# Design review: a minibinder for a Heimdallarchaeum NOG1 helical domain protein

The target is a NOG1 N-terminal helical domain-containing protein from Heimdallarchaeum, possibly a single domain of it.

Target sequence: MKNKIRRTDSLAYATGSIIESFQTYFEKWNDTVSKLENLGPIIIEKINETLKEKGSLNKLKNGVSKHLSSLGSLFSILDEIYADGHVLMMEIDGLDFPVKTAQEIIKHNKKEQFKTETIRTVVKNLSKTINFFNENGGDTQLIQSSLSSFNEEFKEYKKITNRTRKLLDKLNNELNENHNKAKKYSDRF

The site is a helical surface that mixes charged and small polar side chains with exposed hydrophobic ones. A 65-residue minibinder lays two helices against it.

Starting binder: DELEEFIEETIEQFRKYVEFAKEDDDDADEDEIFEKFLKLNKDILKVYFGDDPDELLKFLRRLRR

The two are predicted to dock like this:
Amino acid sequence: MKNKIRRTDSLAYATGSIIESFQTYFEKWNDTVSKLENLGPIIIEKINETLKEKGSLNKLKNGVSKHLSSLGSLFSILDEIYADGHVLMMEIDGLDFPVKTAQEIIKHNKKEQFKTETIRTVVKNLSKTINFFNENGGDTQLIQSSLSSFNEEFKEYKKITNRTRKLLDKLNNELNENHNKAKKYSDRF
Amino acid sequence: DELEEFIEETIEQFRKYVEFAKEDDDDADEDEIFEKFLKLNKDILKVYFGDDPDELLKFLRRLRR
Repeated sequence: MKNKIRRTDSLAYATGSIIESFQTYFEKWNDTVSKLENLGPIIIEKINETLKEKGSLNKLKNGVSKHLSSLGSLFSILDEIYADGHVLMMEIDGLDFPVKTAQEIIKHNKKEQFKTETIRTVVKNLSKTINFFNENGGDTQLIQSSLSSFNEEFKEYKKITNRTRKLLDKLNNELNENHNKAKKYSDRF
Repeated sequence: DELEEFIEETIEQFRKYVEFAKEDDDDADEDEIFEKFLKLNKDILKVYFGDDPDELLKFLRRLRR
């Protein structure tokens, strides 16, 4: 009886499966991004502390290499999340209700990916600069300049991820509202 | 060779940078994208090319191919 009520409706409502997939995506994204957001300041502080204390550049290299490697690992995880997310957002965009938020997330994730590639570049450059001065000595001013570039790019990254978090929260609410409305209608028949 | 490894990695990074920049803004000026990428890399370019402007120019021509 209930199935006949909505069969001709082209409305593809948010199922429990779609909501679970989205919440899994959101949790993976947030766990990974939160770790990235915390790691940036740690790297900056570690480098600044070592340079202020005039510690050896070998100690600096060893002290930050774990954190730089962790960034790389987190960005690799995030690449997989973006790929899964694109497929999921295309599925959500195919639902027959007005969901501009899924389209906004698709577009905004490209902007976020652009920033992660920018940060990868700056991280590689910072690592290579530290290695150069560790092997050759000299004025470490370029390490500080490279760190300043990293800090600026990371500040912009946090602005972008804050926007993503808002969009994901908004989509979560929209999916649950759609699901509850469809369930409520189905229960009347 | 560490220099050649750097060059090859940076060329690949530039190609990705252009791709992402154009996805963000279809009308993005390629000269502006190039200038922004160089600014992003200004310090590391000083590390590898700071005493050799001819090698820097060779690199920049390879980058824009």

Binder helix 1 runs along the target from Q113 and F114 to K128, while helix 2 covers T118 to F132 and reaches L142, S145 and E153. Throughout, residues numbered up to 65 are the binder's and higher numbers are the target's. Each round alters the template, meaning the best design so far. All structures and outcomes here are computed predictions, unverified by experiment.

## Round 1: E9S

Binder E9, in helix 1, forms a salt bridge with target K128. The E9S variant is expected to bind more weakly than the template and is set aside.

S9 hydrogen-bonds to target K124 instead, and binder I44 picks up T129. A neutral hydroxyl is probably a poor substitute for a negative charge beside these lysines.

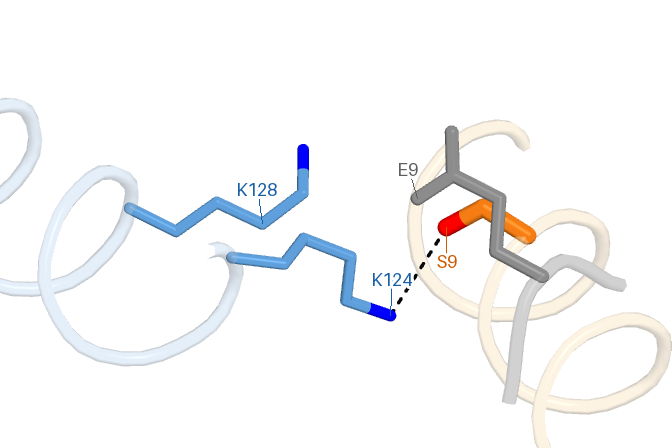
E9S with target K124 and K128, showing the old side chain in gray, the new one in orange and target residues in blue. Dashes in these pictures mark polar contacts in a single prediction; the text goes by what most predictions agree on, which may be fewer bonds.

## Round 2: Y48N

Y48N replaces a helix 2 ring that rests against target K128. The binder's predicted grip loosens sharply, and the template stays.

N48 finds no lasting partner. Binder L40 gains a backbone hydrogen bond to N125 but leaves T121, and F6 and T10 lose K128 and K124, respectively. The large ring may help seat both helices.

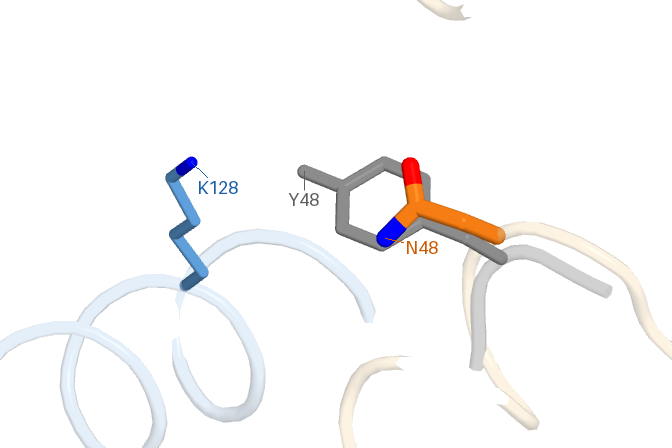
Y48N beside target K128.

## Round 3: V47A

Binder V47, in helix 2, sits against target F132. After V47A, modelled binding remains comparable, and the template keeps valine.

Alanine still reaches F132. Binder D24 gains K111 and F114, while F6 leaves K128 and D43 loses some of its hold on S145 and S146. These shifts may cancel out.

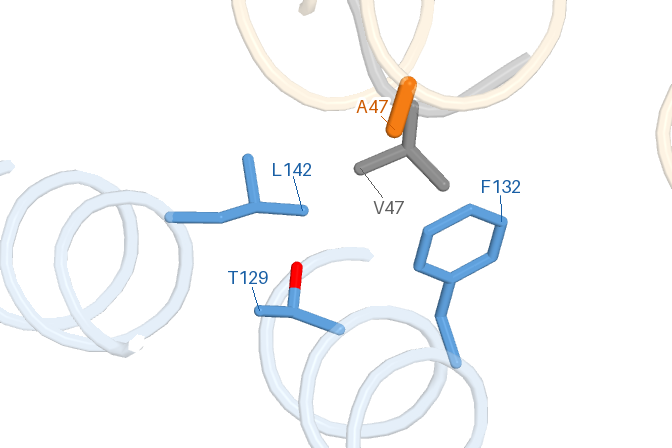
V47A among target T129, F132 and L142.

## Round 4: E9R, Q13V and V47G

Binder E9 pairs with target K128, Q13 lies against T121 and hydrogen-bonds to K124, and V47 meets F132. Together, E9R, Q13V and V47G greatly weaken predicted binding and are dropped.

The variant cannot be placed reliably on the target. Arginine near lysines, a lost hydrogen bond and a helix-loosening glycine could all contribute.

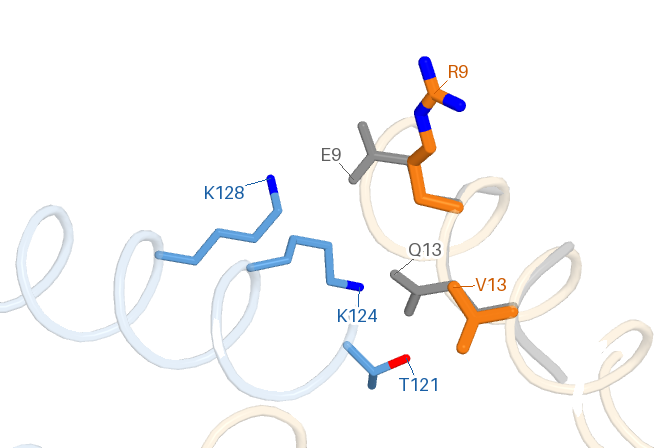
Q13V and E9R, overlaid on the template's pose, with target T121, K124 and K128.

## Round 5: F20Y, E23Y and D24E

In helix 1, F20 covers target Q113, F114 and E117, while E23 and D24 only graze K110 and K111. The variant with F20Y, E23Y and D24E is expected to bind more strongly and becomes the template.

Y20 keeps the same partners, Y23 settles against K110, and E24 against K111. Longer reach at 23 and 24 plausibly extends the interface, though no swap is tested alone.

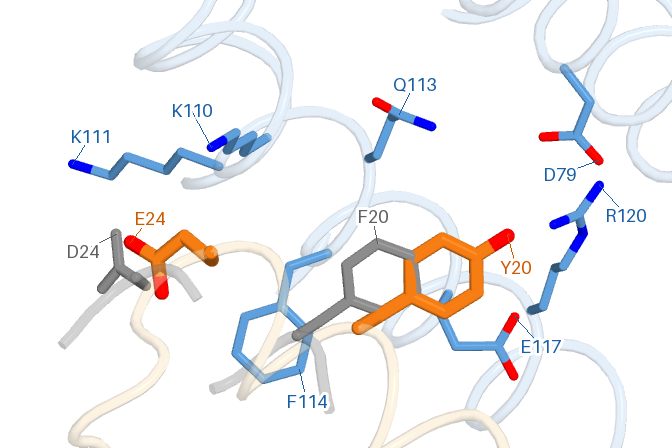
F20Y and D24E with target residues including K110, K111, Q113, F114 and E117.

## Round 6: A21P

A21P changes a small helix 1 residue tucked against target F114. The modelled hold becomes far looser, so alanine stays.

P21 hardly reaches F114, and neighbouring Y20 loses Q113. Proline lacks the backbone amide hydrogen that a helix relies on, so it probably distorts this turn.

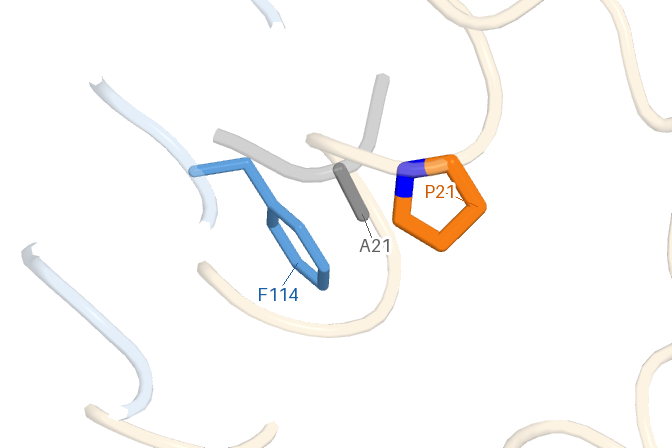
A21P next to target F114.

## Round 7: Y17I

Binder Y17, one turn earlier, also leans on target F114. After Y17I, computed binding deteriorates severely, and the swap is discarded.

I17 touches F114, E117 and T118, and binder F6 gains K124, so the contacts do not explain the loss. A branched aliphatic group may fit F114 less well than a flat ring.

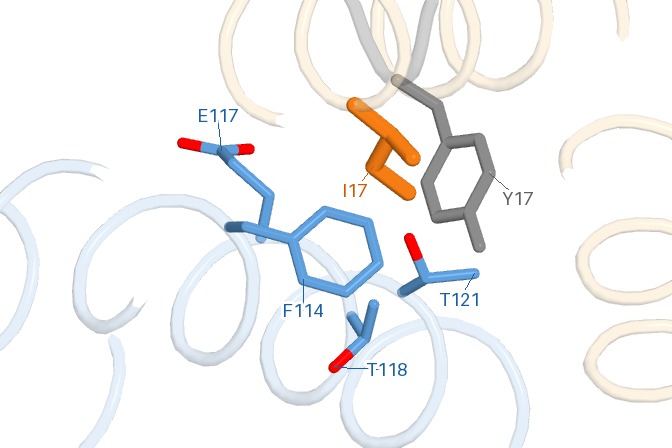
Y17I with target F114, E117, T118 and T121.

## Round 8: Y17F

Y17F removes only the hydroxyl from the binder ring facing target F114. It strengthens predicted binding and enters the template.

F17 still rests on F114, with no new partner to account for the gain. One inference is that this spot suits a ring but penalizes a partly buried hydroxyl.

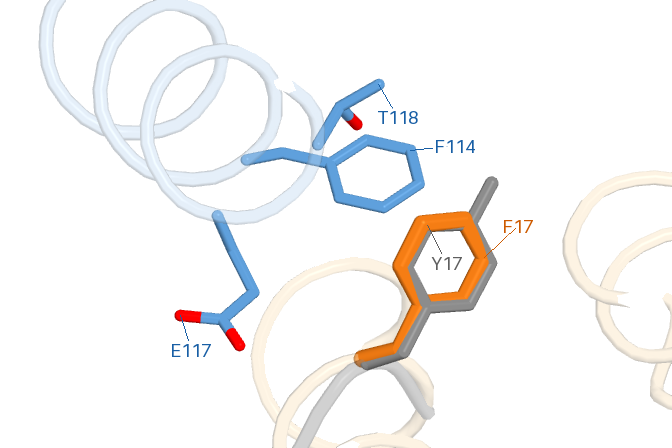
Y17F with target F114, E117 and T118.

## Round 9: Q13K

Binder Q13 now lies against target T121 and K124 and hydrogen-bonds to both. The Q13K variant is expected to bind less strongly, so glutamine remains.

K13 trades those contacts for a hydrogen bond to N125. Its positive charge is probably also unwelcome near K124.

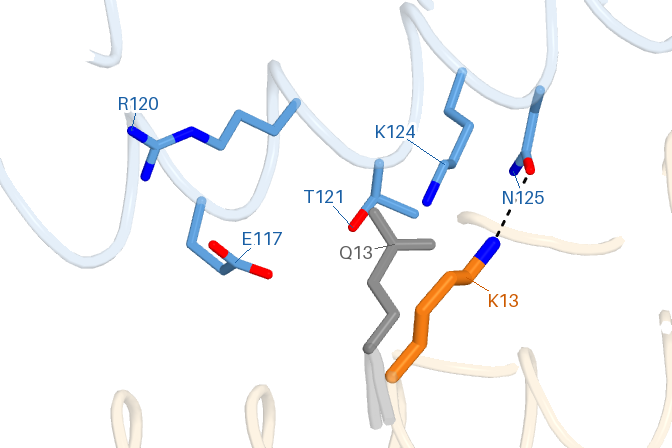
Q13K with target E117, R120, T121, K124 and N125.

## Round 10: L40D

L40D alters a helix 2 leucine nestled among target T118, T121, V122 and E153. The predicted grip slackens drastically, and leucine is retained.

No dependable bound arrangement emerges. Aspartate likely gives up hydrophobic packing while bringing a negative charge close to E153.

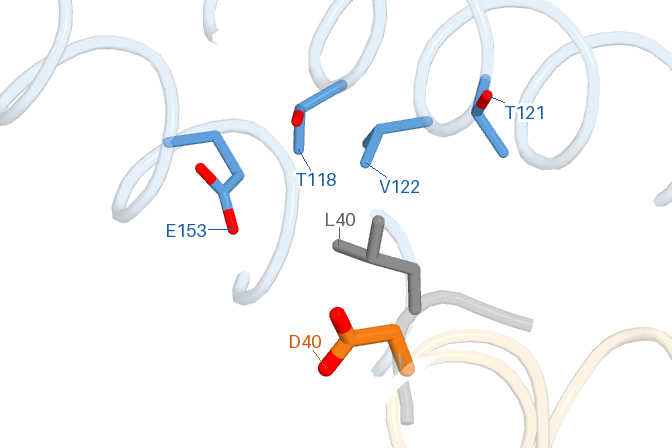
L40D among target T118, T121, V122 and E153.

## Round 11: Y20N, A21M and L40H

Binder Y20 spans target Q113, F114 and E117, A21 adjoins F114, and L40 occupies the patch around V122. With Y20N, A21M and L40H, modelled binding falls steeply, and the template stands.

The binder's position is uncertain. Lost surface at 20, crowding at 21 and polarity at 40 are all plausible causes that this round cannot separate.

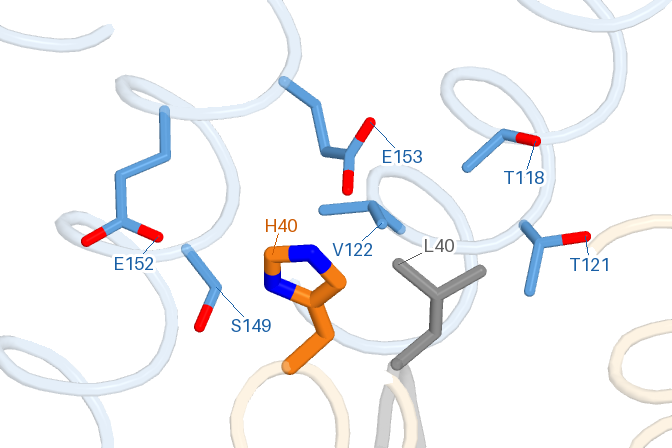
L40H with target T118, T121, V122, S149, E152 and E153.

## Round 12: V47A

V47A again trims the binder valine facing target F132, now with the swaps from rounds 5 and 8 in place. It improves predicted binding and is carried forward.

A47 meets both F132 and F133. Binder F17 gains E117, F37 gains T121, and K42 hydrogen-bonds to S145, while Q13 and N41 lose hydrogen bonds to K124 and N125. The smaller side chain may let helix 2 settle closer. Given round 3, the benefit appears to depend on the rest of the binder.

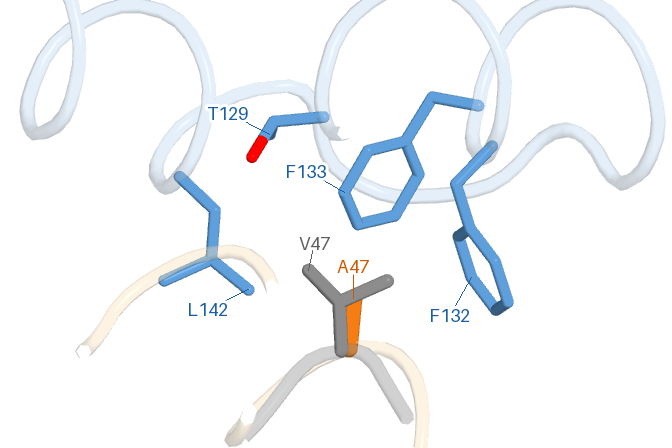
V47A with target T129, F132, F133 and L142.

## Round 13: F17Y, Y23A and N41P

Binder F17 contacts target F114, E117 and T118, Y23 lies on K110, and N41 only brushes T121 and N125. The variant with F17Y, Y23A and N41P is expected to bind far more weakly and is not kept.

Its placement is unresolved. F17Y reverses round 8, Y23A removes a contacting ring, and proline may kink helix 2, but their shares of the loss are unknown.

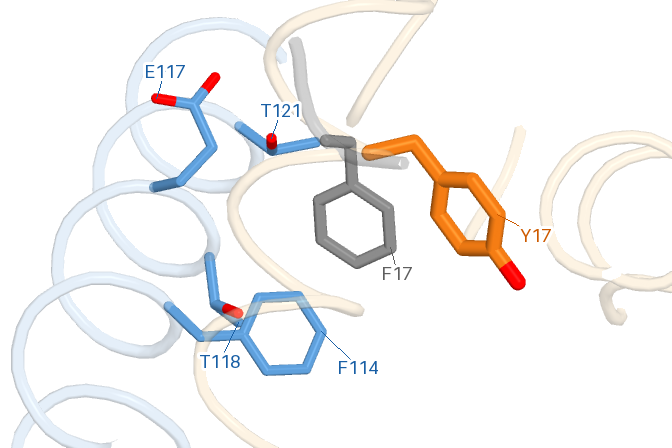
F17Y, overlaid on the template's pose, with target F114, E117, T118 and T121.

## Round 14: K42H, I44E and A47G

In helix 2, K42 hydrogen-bonds to target S145 and S149, and A47 meets F132 and F133. I44 lies against N125 and K128, with backbone hydrogen bonds to N125 and T129. K42H, I44E and A47G loosen the computed grip greatly, leaving the template unchanged.

No trustworthy complex is obtained. Lost hydrogen bonds, a partly buried charge and a flexible glycine might each undermine this helix.

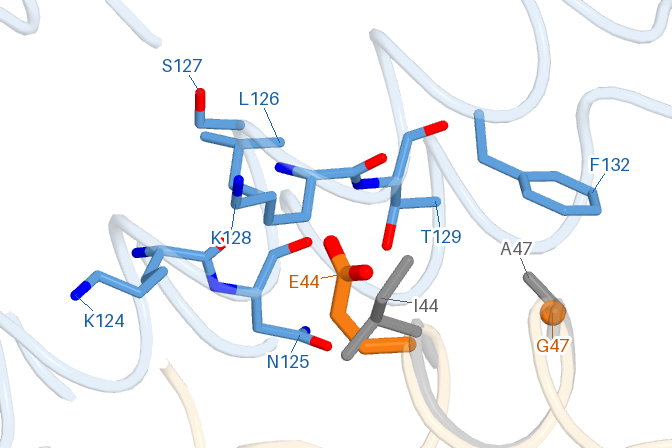
I44E and A47G, overlaid on the template's pose, with target residues including N125, K128, T129 and F132.

## Round 15: K16Y, Y20I and D31E

Binder K16 skims target E117, Y20 covers Q113, F114 and E117, and D31 has no regular partner. After K16Y, Y20I and D31E, predicted binding is about the same, and the swaps are not adopted.

Y16 rests on E117, I20 keeps Q113 and F114, and E31 stays unengaged. Gains at binder F6 and E24 may offset lost packing at Q13, F17 and I44.

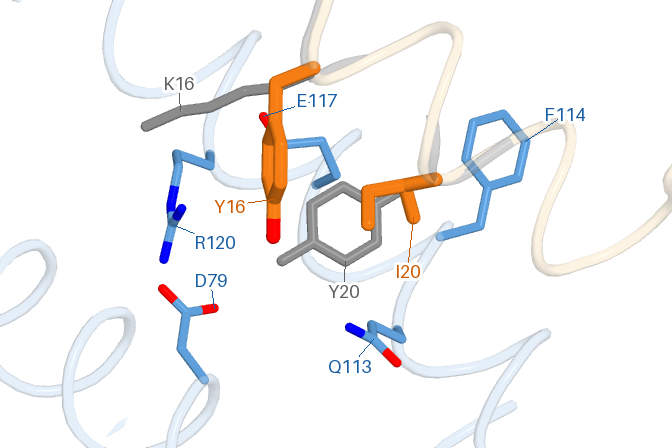
Y20I and K16Y with target D79, Q113, F114, E117 and R120.

## Round 16: Q13D, K16R and Y20I

Binder Q13 lies against target T121 and K124, K16 scarcely meets E117, and Y20 spans Q113, F114 and E117. Q13D, K16R and Y20I together strengthen modelled binding and give the new template.

D13 forms salt bridges with K124 and K128. R16 does so with D79 and E117, despite the nearby positive R120, and I20 keeps the tyrosine's partners. Binder F6, Y23 and E24 gain packing, while F17 and I44 lose some. Since Y20I also appears in the neutral round 15, charge pairing is the likelier explanation, although no swap is isolated.

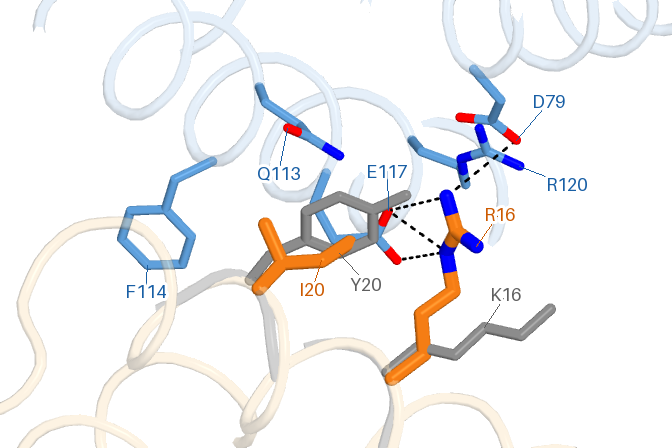
Y20I and K16R with target D79, Q113, F114, E117 and R120.

## The best design

The round 16 design is predicted to bind far better than the start, with a confidently modelled interface. It carries Q13D, K16R, Y17F, F20I, E23Y, D24E and V47A.

Final binder: DELEEFIEETIEDFRRFVEIAKYEDDDADEDEIFEKFLKLNKDILKAYFGDDPDELLKFLRRLRR

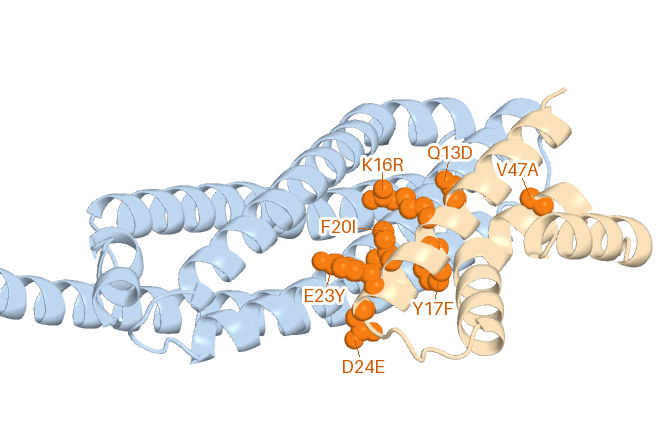
The whole final complex, with the target in pale blue, the binder in pale orange and side chains that differ from the start as orange spheres.

## What this target wants

On binder helix 1, the predictions favor a hydrophobic cluster around target F114: phenylalanine at 17, alanine at 21, and a ring or isoleucine at 20. They also favor acidic residues at 9 and 13 facing K124 and K128, arginine at 16 facing D79 and E117, and tyrosine and glutamate at 23 and 24 reaching K110 and K111. The choices at 13, 16, 20, 23 and 24 rest mainly on combined swaps.

On helix 2, they favor leucine at 40 against T118, T121 and V122, and tyrosine at 48 near K128 and F132. Alanine at 47 suits F132 and F133 once helix 1 is refined. The best model also retains I44 against K128 and the hydrogen bonds of K42 and D43 around S145.

The single swaps argue against serine at 9, lysine at 13, isoleucine at 17, proline at 21, aspartate at 40 and asparagine at 48. Proline at 41 and glycine at 47 are also suspect, though they appear only in combinations predicted to bind much more weakly.